Scientist: The residue that stands out at this site is a helical glycine, which leaves the neighboring backbone uncovered. It belongs to our target, a YkgJ family cysteine cluster protein from a Deltaproteobacteria bacterium.

The target reads: MSLDEFDSREIRCPRLGGEVNFKYCRTSEPPFCHRIIVCWAERMDIGTFLAENFTPEEIRSGLEKKSGDKLSQLLNIAAKSKS

The starting minibinder, 83 residues long, reads: SPEREQAKIERIKAIMRRMVENFVKRNKHPSKKQRRKFMEILDLIAQQLMGDEPSEEMERELKEHKEELADELDRKVREARAQ

In silico complex, binder last:
């Protein structure tokens, strides 16, 4: 499977509330959207796609890490916005 | 509910089995490194599908299923090499 083979496939993204394509899902967060498996597992062989295009370390990193709790994220954003 | 949990377990098992079947179709003579990488990714995908706080039963069921799929993978590779 090449990296861009499925880019035109569409789903409804629950986070954005509208249709997105697979290209968005594989590029919206490094190395891909952390929800990519949950959203795509029943629509394509997402496991093979990830195995052929990413290392186990990249996959683990992409699936595990999100910002801390929402309050911590908001505080970090506010801190960056103020001088 | 027990029925929803069991249905979730069965859905994850089906996804995992499909991944193994596709790997065998795409890789008639996988190297040891390819096999190890695939099984590591299979485990990561199962963990993602289980979610944040899986029950002990779900963890046990899916670990056992992963071991069964690893044995099945090895058998299918051995059969393919014999042809």
């Amino acid at each position: 499977m090449s990296l861009d083979e499925f880019d035109s496939r569409e789903i409804r993204c629950p986070r954005l509330g509208g249709e997105v394509n697979f290209k968005y899902c594989r590029t919206s967060e490094p190395p891909f959207c952390h929800r990519i498996i949950v959203c795509w597992a029943e629509r394509m062989d997402i496991g093979t796609f990830l195995a052929e295009n990413f290392t186990p370390e990249e996959i683990r990193s992409g699936l595990e890490k999100k910002s801390g709790d929402k309050l911590s994220q908001l505080l970090n954003i506010a801190a960056k916005s103020k001088s | 509910s027990p029925e929803r949990e069991q249905a979730k377990i069965e859905r994850i098992k089906a996804i995992m089995r499909r991944m193994v079947e596709n790997f065998v179709k795409r890789n008639k003579h996988p190297s040891k490194k390819q096999r190890r990488k695939f099984m590591e990714i299979l485990d990561l995908i199962a963990q993602q599908l289980m979610g944040d706080e899986p029950s002990e039963e779900m963890e046990r069921e899916l670990k056992e299923h992963k071991e069964e799929l690893a044995d099945e993978l090895d058998r299918k590779v051995r059969e393919a090499r014999a042809q």

Colleague: That glycine is the target's G47, and the binder approaches the site with its first two helices. Every structure and binding outcome here is computed, not measured.

Scientist: Tighter or looser binding after N22H/E40H?

Colleague: Looser, by prediction. In the binder, N22 on helix 1 hydrogen-bonds to the target's D45, and E40 on helix 2 forms a salt bridge with its R60. The mutant has no reliable pose, and neither change can be blamed alone.

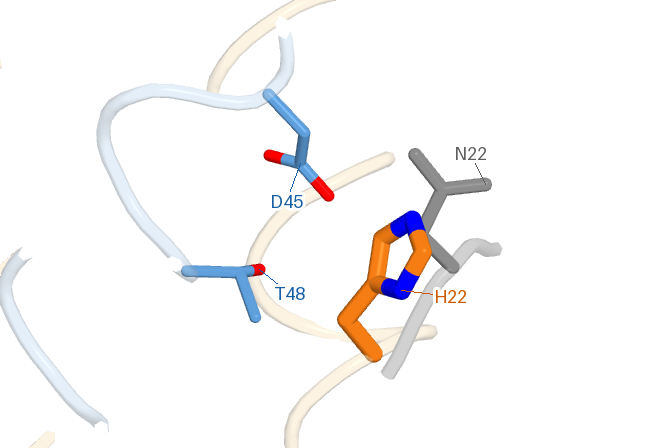
N22H near the target's D45 and T48, with the old side chain gray, the new one orange and target residues blue. Throughout, dashed lines are the polar contacts of just the one model drawn; the text follows the consensus of the predictions, so the two can differ.

Scientist: If I15Y were the only difference from the baseline, would binding remain the same?

Colleague: Yes, roughly, as modelled. On helix 1, isoleucine grazes the target's A41 and E42. Tyrosine rests on A41 and hydrogen-bonds to the target's I46 backbone, but the binder's R11 loses its salt bridge to E42, possibly offsetting that.

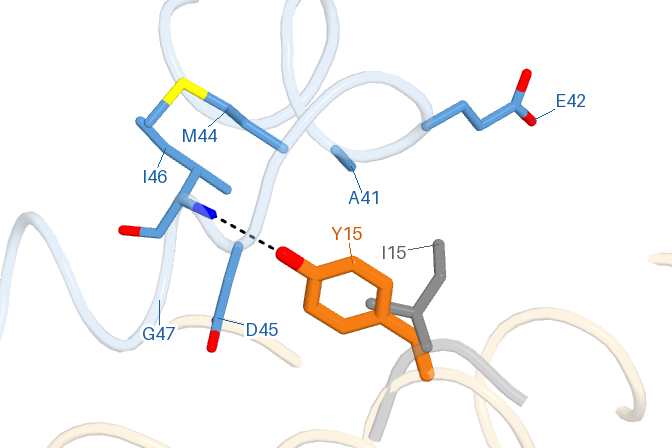
I15Y beside the target's A41, E42 and I46.

Scientist: Tell me what Q48E does to affinity for the target.

Colleague: It raises predicted affinity and joins the baseline. This helix 2 glutamine lies against the target's I37 and L63, and glutamate also reaches V38. The shape is similar, and no new salt bridge explains why the charge helps.

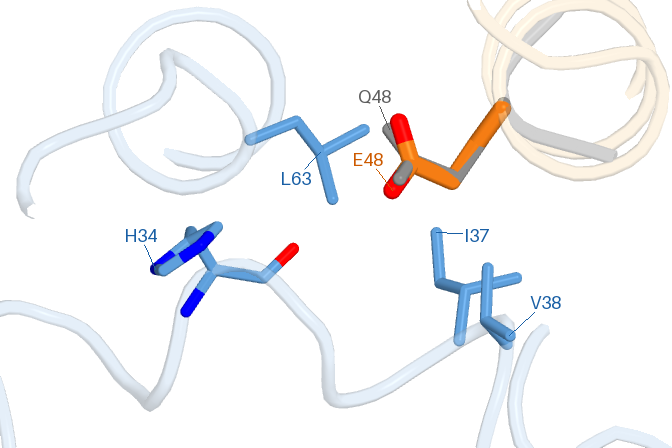
Q48E among the target's H34, I37, V38 and L63.

Scientist: Give me a call on L44I: keep, cut, or indifferent?

Colleague: Keep; modelled binding improves, so it enters the baseline. On helix 2, leucine meets the target's P56, I59 and R60, while isoleucine meets just P56 and R60. Earlier branching may reseat the binder, whose I15 now reaches the target's E42 and whose R26 reaches T48.

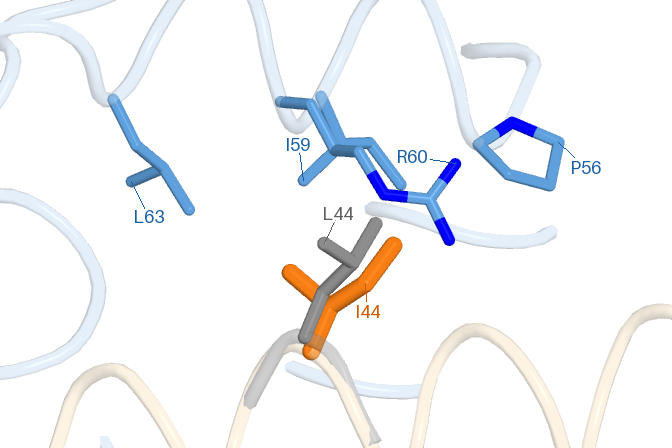
L44I facing the target's P56, I59, R60 and L63.

Scientist: What does R26K do to the strength of the complex?

Colleague: It is predicted to weaken it. Both side chains reach from helix 1 to the target's T48, and lysine even adds a salt bridge with E52. However, the binder's I45 leaves the target's L50, and its K37 loses a backbone hydrogen bond, so the losses may lie elsewhere.

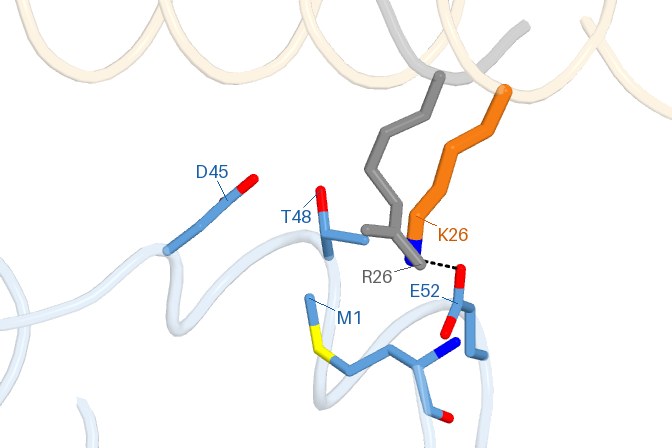
R26K near the target's D45, T48 and E52.

Scientist: Is binding tighter or looser with M19Q/F23W?

Colleague: Tighter in the prediction, and both helix 1 changes carry forward. Methionine only brushes the target's G47, whereas glutamine's amide, both donor and acceptor, hydrogen-bonds to the backbone of A41, M44, I46 and G47. Phenylalanine has no lasting contact, but the larger tryptophan reaches the target's T48. The binder's R26 also pairs with the target's E5. This mutant cannot divide the credit.

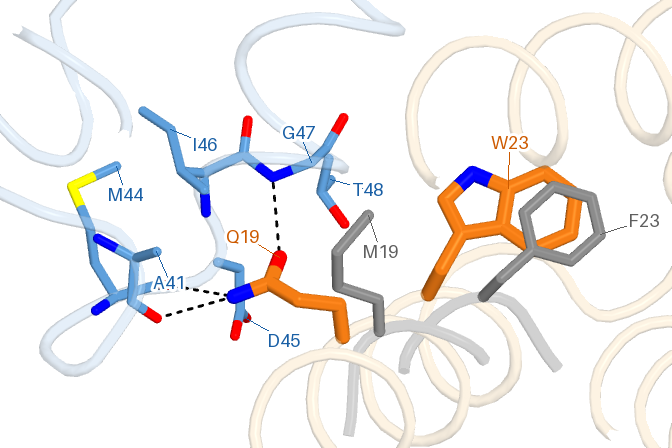
M19Q/F23W by the target's A41, M44, I46, G47 and T48.

Scientist: Would binding stay the same with Q19I alone?

Colleague: Yes, predicted binding holds. Isoleucine cannot make glutamine's hydrogen bonds and only skims the target's I46 and G47. The binder's I41 and I45 gain packing on the target's P56 and L50, which may compensate.

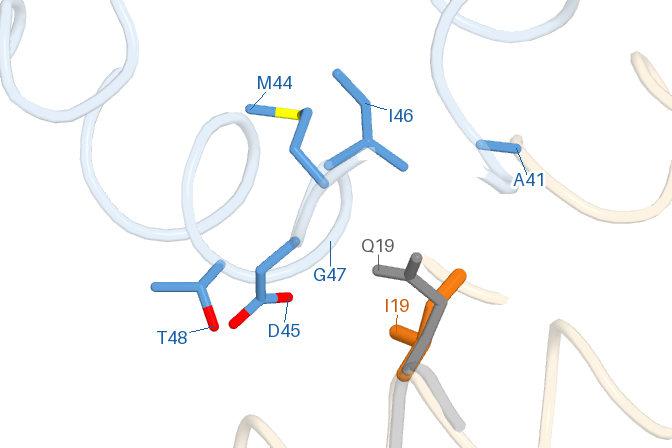
Q19I beside the target's A41, M44, I46 and G47.

Scientist: Tell me how I15T affects affinity.

Colleague: It leaves computed affinity about unchanged. Isoleucine now covers the target's A41 and E42, and the smaller threonine keeps only A41. With tyrosine also tolerated, this position seems permissive.

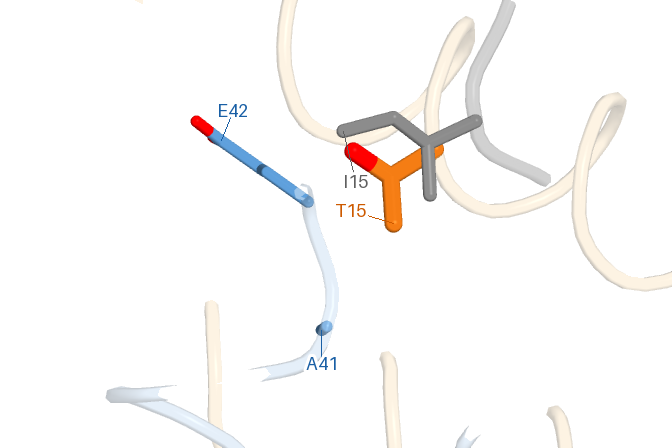
I15T next to the target's A41 and E42.

Scientist: Your call on E40T?

Colleague: Indifferent; predicted binding is flat. Threonine keeps glutamate's contact with the target's P56 but gives up the R60 salt bridge. That pairing may be worth little when water competes for both charges.

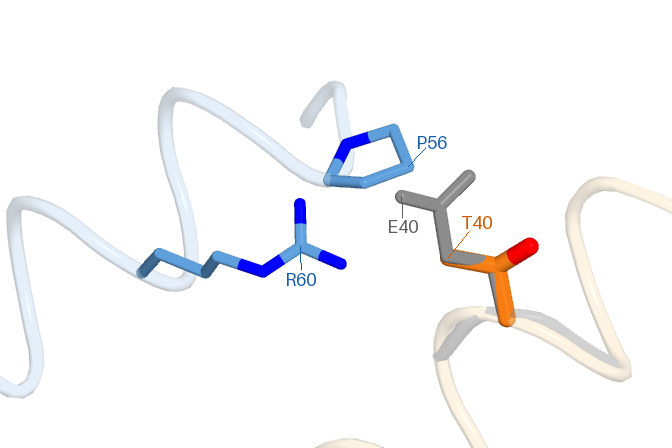
E40T opposite the target's P56 and R60.

Scientist: What does E40H/L49R do to the complex?

Colleague: It weakens it greatly, as modelled. Histidine loses glutamate's hold on the target's P56 and R60. On helix 2, arginine trades leucine's packing against the target's I37 and A41 for a hydrogen bond to the V38 backbone and a salt bridge with E42. Lost hydrophobic contact is a plausible cause, but E40H appears in both mutants that pair it with another change and fare worse.

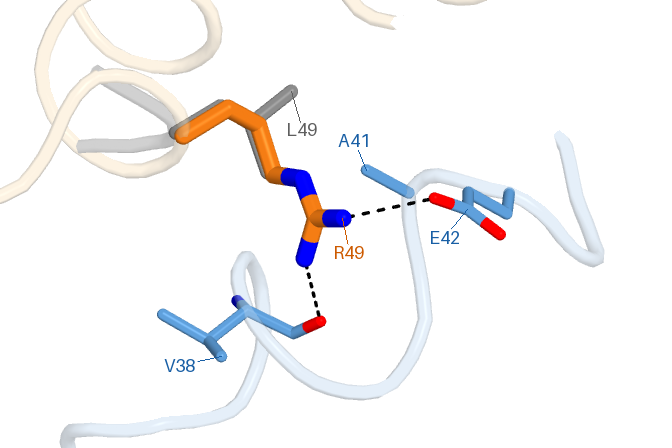
L49R near the target's V38, A41 and E42, with the old binder laid onto the new pose.

Scientist: Tighter or looser after R11F?

Colleague: Neither, really, by prediction. This helix 1 arginine now hardly reaches the target's E42. Phenylalanine leans on E42, as does the binder's R18, without evident benefit.

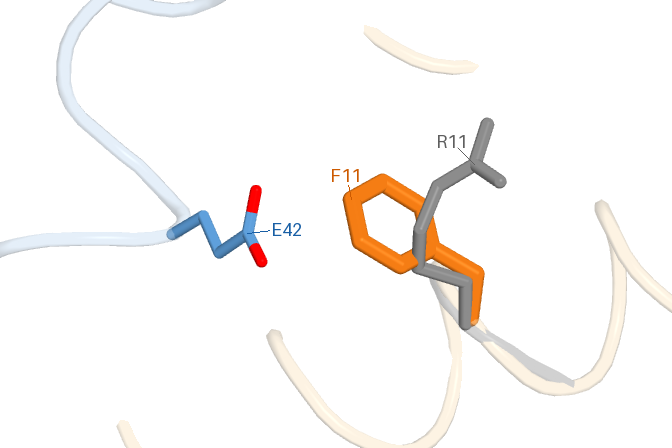
R11F beside the target's E42.

Scientist: If E48Y were the only difference, would binding hold?

Colleague: No, it is expected to fall sharply. Glutamate fits against the target's I37 and L63, but tyrosine yields no trustworthy pose. The ring may be too bulky, or the charge may be missed.

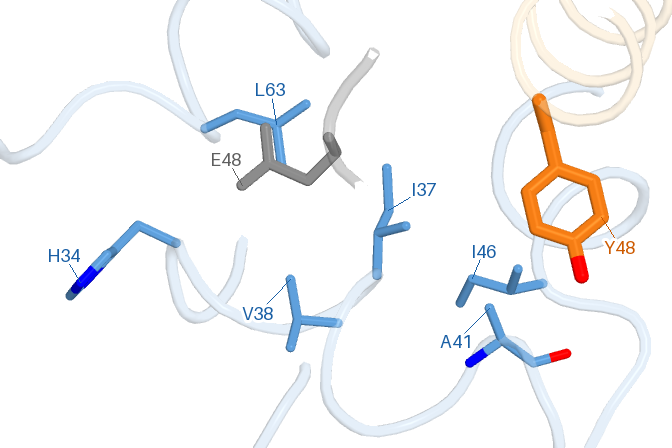
E48Y among the target's I37, V38 and L63, with the mutant laid onto the earlier design's pose.

Scientist: Tell me what E48F does to affinity.

Colleague: It lowers predicted affinity greatly. Phenylalanine keeps the target's I37 and adds V38 but loses L63, while the binder's L49 leaves the target's A41. Both rings fare badly, so tyrosine's hydroxyl is unlikely to be the main problem.

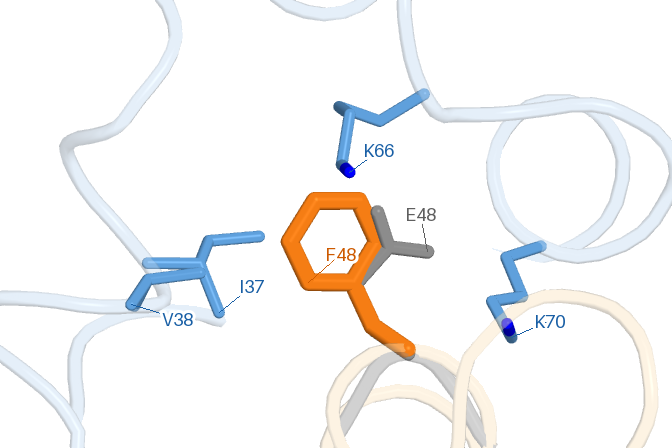
E48F with the target's I37, V38, K66 and K70, the old binder laid onto the new pose.

Scientist: Keep, cut, or indifferent on K37A?

Colleague: Indifferent; modelled binding hardly moves. From helix 2, lysine hydrogen-bonds to the backbone of the target's A51 and F54 and touches P56. Alanine retains only P56, so those bonds look dispensable.

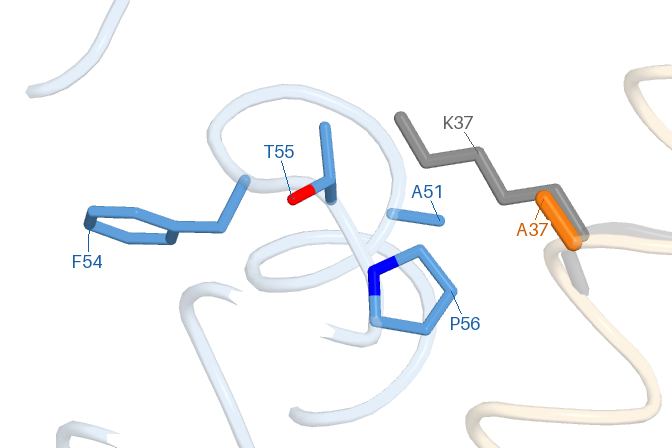
K37A near the target's A51, F54 and P56.

Scientist: What does W23S do to the strength of the complex?

Colleague: Nothing notable in the prediction. Serine gives up nearly all of tryptophan's contact with the target's T48. Since Q19I is also tolerated, neither member of the earlier pair seems essential while the other remains.

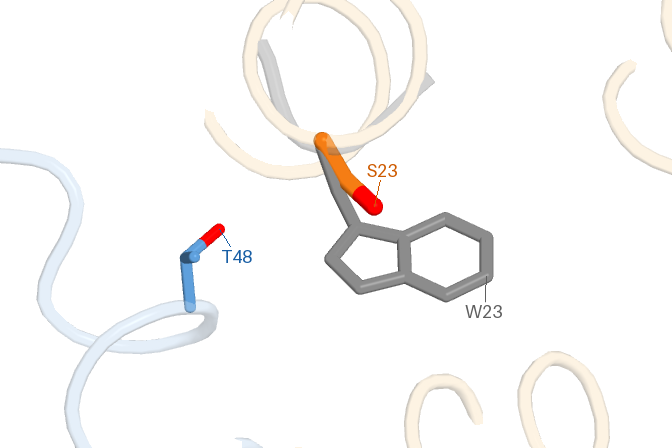
W23S beside the target's T48.

Scientist: Tighter or looser with I45M?

Colleague: Neither, as computed. This helix 2 isoleucine touches the target's I37, and flexible methionine extends to I46 and G47 too. The binder's I44 loses the contact it has regained with the target's I59, perhaps cancelling the gain.

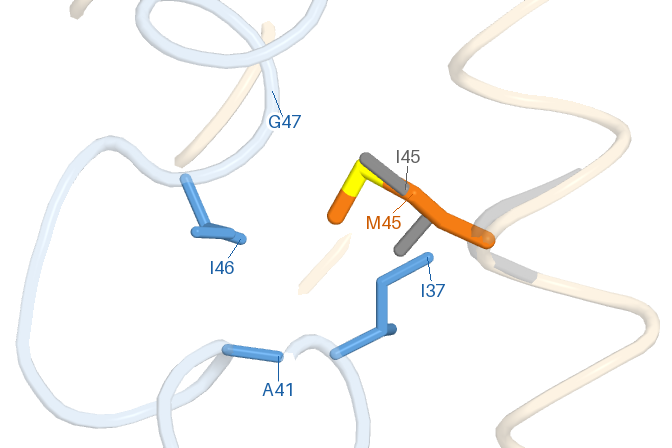
I45M facing the target's I37, I46 and G47.

Scientist: And would binding remain the same with I45W?

Colleague: No, predicted binding drops steeply. Isoleucine's contact with the target's I37 gives way to a complex with no dependable pose. A space that accepts methionine probably cannot fit a rigid double ring.

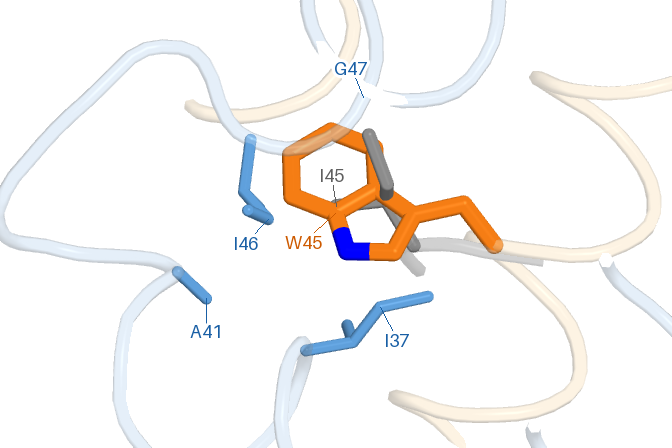
I45W by the target's I37, A41, I46 and G47.

Scientist: Which design comes out best?

Colleague: The one carrying M19Q/F23W/L44I/Q48E, predicted to bind far better than the start, with a confidently modelled interface.

Its sequence is: SPEREQAKIERIKAIMRRQVENWVKRNKHPSKKQRRKFMEILDIIAQELMGDEPSEEMERELKEHKEELADELDRKVREARAQ

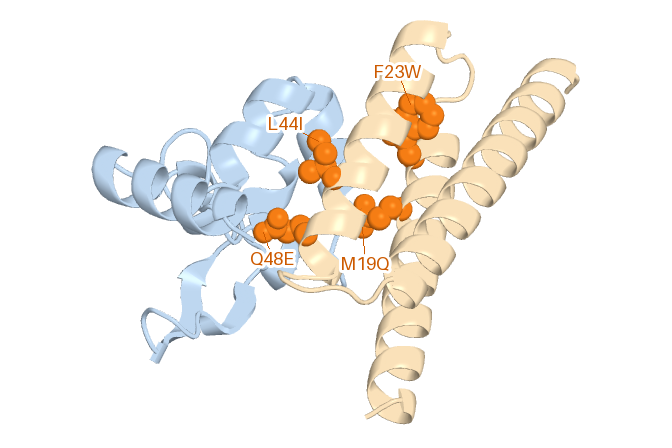
The final complex, target pale blue and binder pale orange, with side chains that differ from the start as orange spheres.

Scientist: So what does this target want from a binder?

Colleague: The predictions favor moderately sized aliphatic side chains on helix 2, with the binder's I41, I44, I45 and L49 covering the target's I37, A41, L50, A51 and I59. They prefer isoleucine to leucine at binder position 44, accept methionine at 45, and favor glutamate at 48, against the target's I37 and L63.

On helix 1, they favor arginine over lysine at 26, and Q19 with W23 near the target's G47 and T48, though either can be replaced singly. The binder's N22 holds the target's D45, but its worth is never isolated. Binder positions 11, 15 and 37 tolerate the changes tried, and 40 accepts threonine.

They disfavor aromatic rings at binder position 48, tryptophan at 45, and E40H combined with either N22H or L49R. Here an extra hydrogen bond or salt bridge does not guarantee better predicted binding, while added bulk at those helix 2 positions can cost a great deal.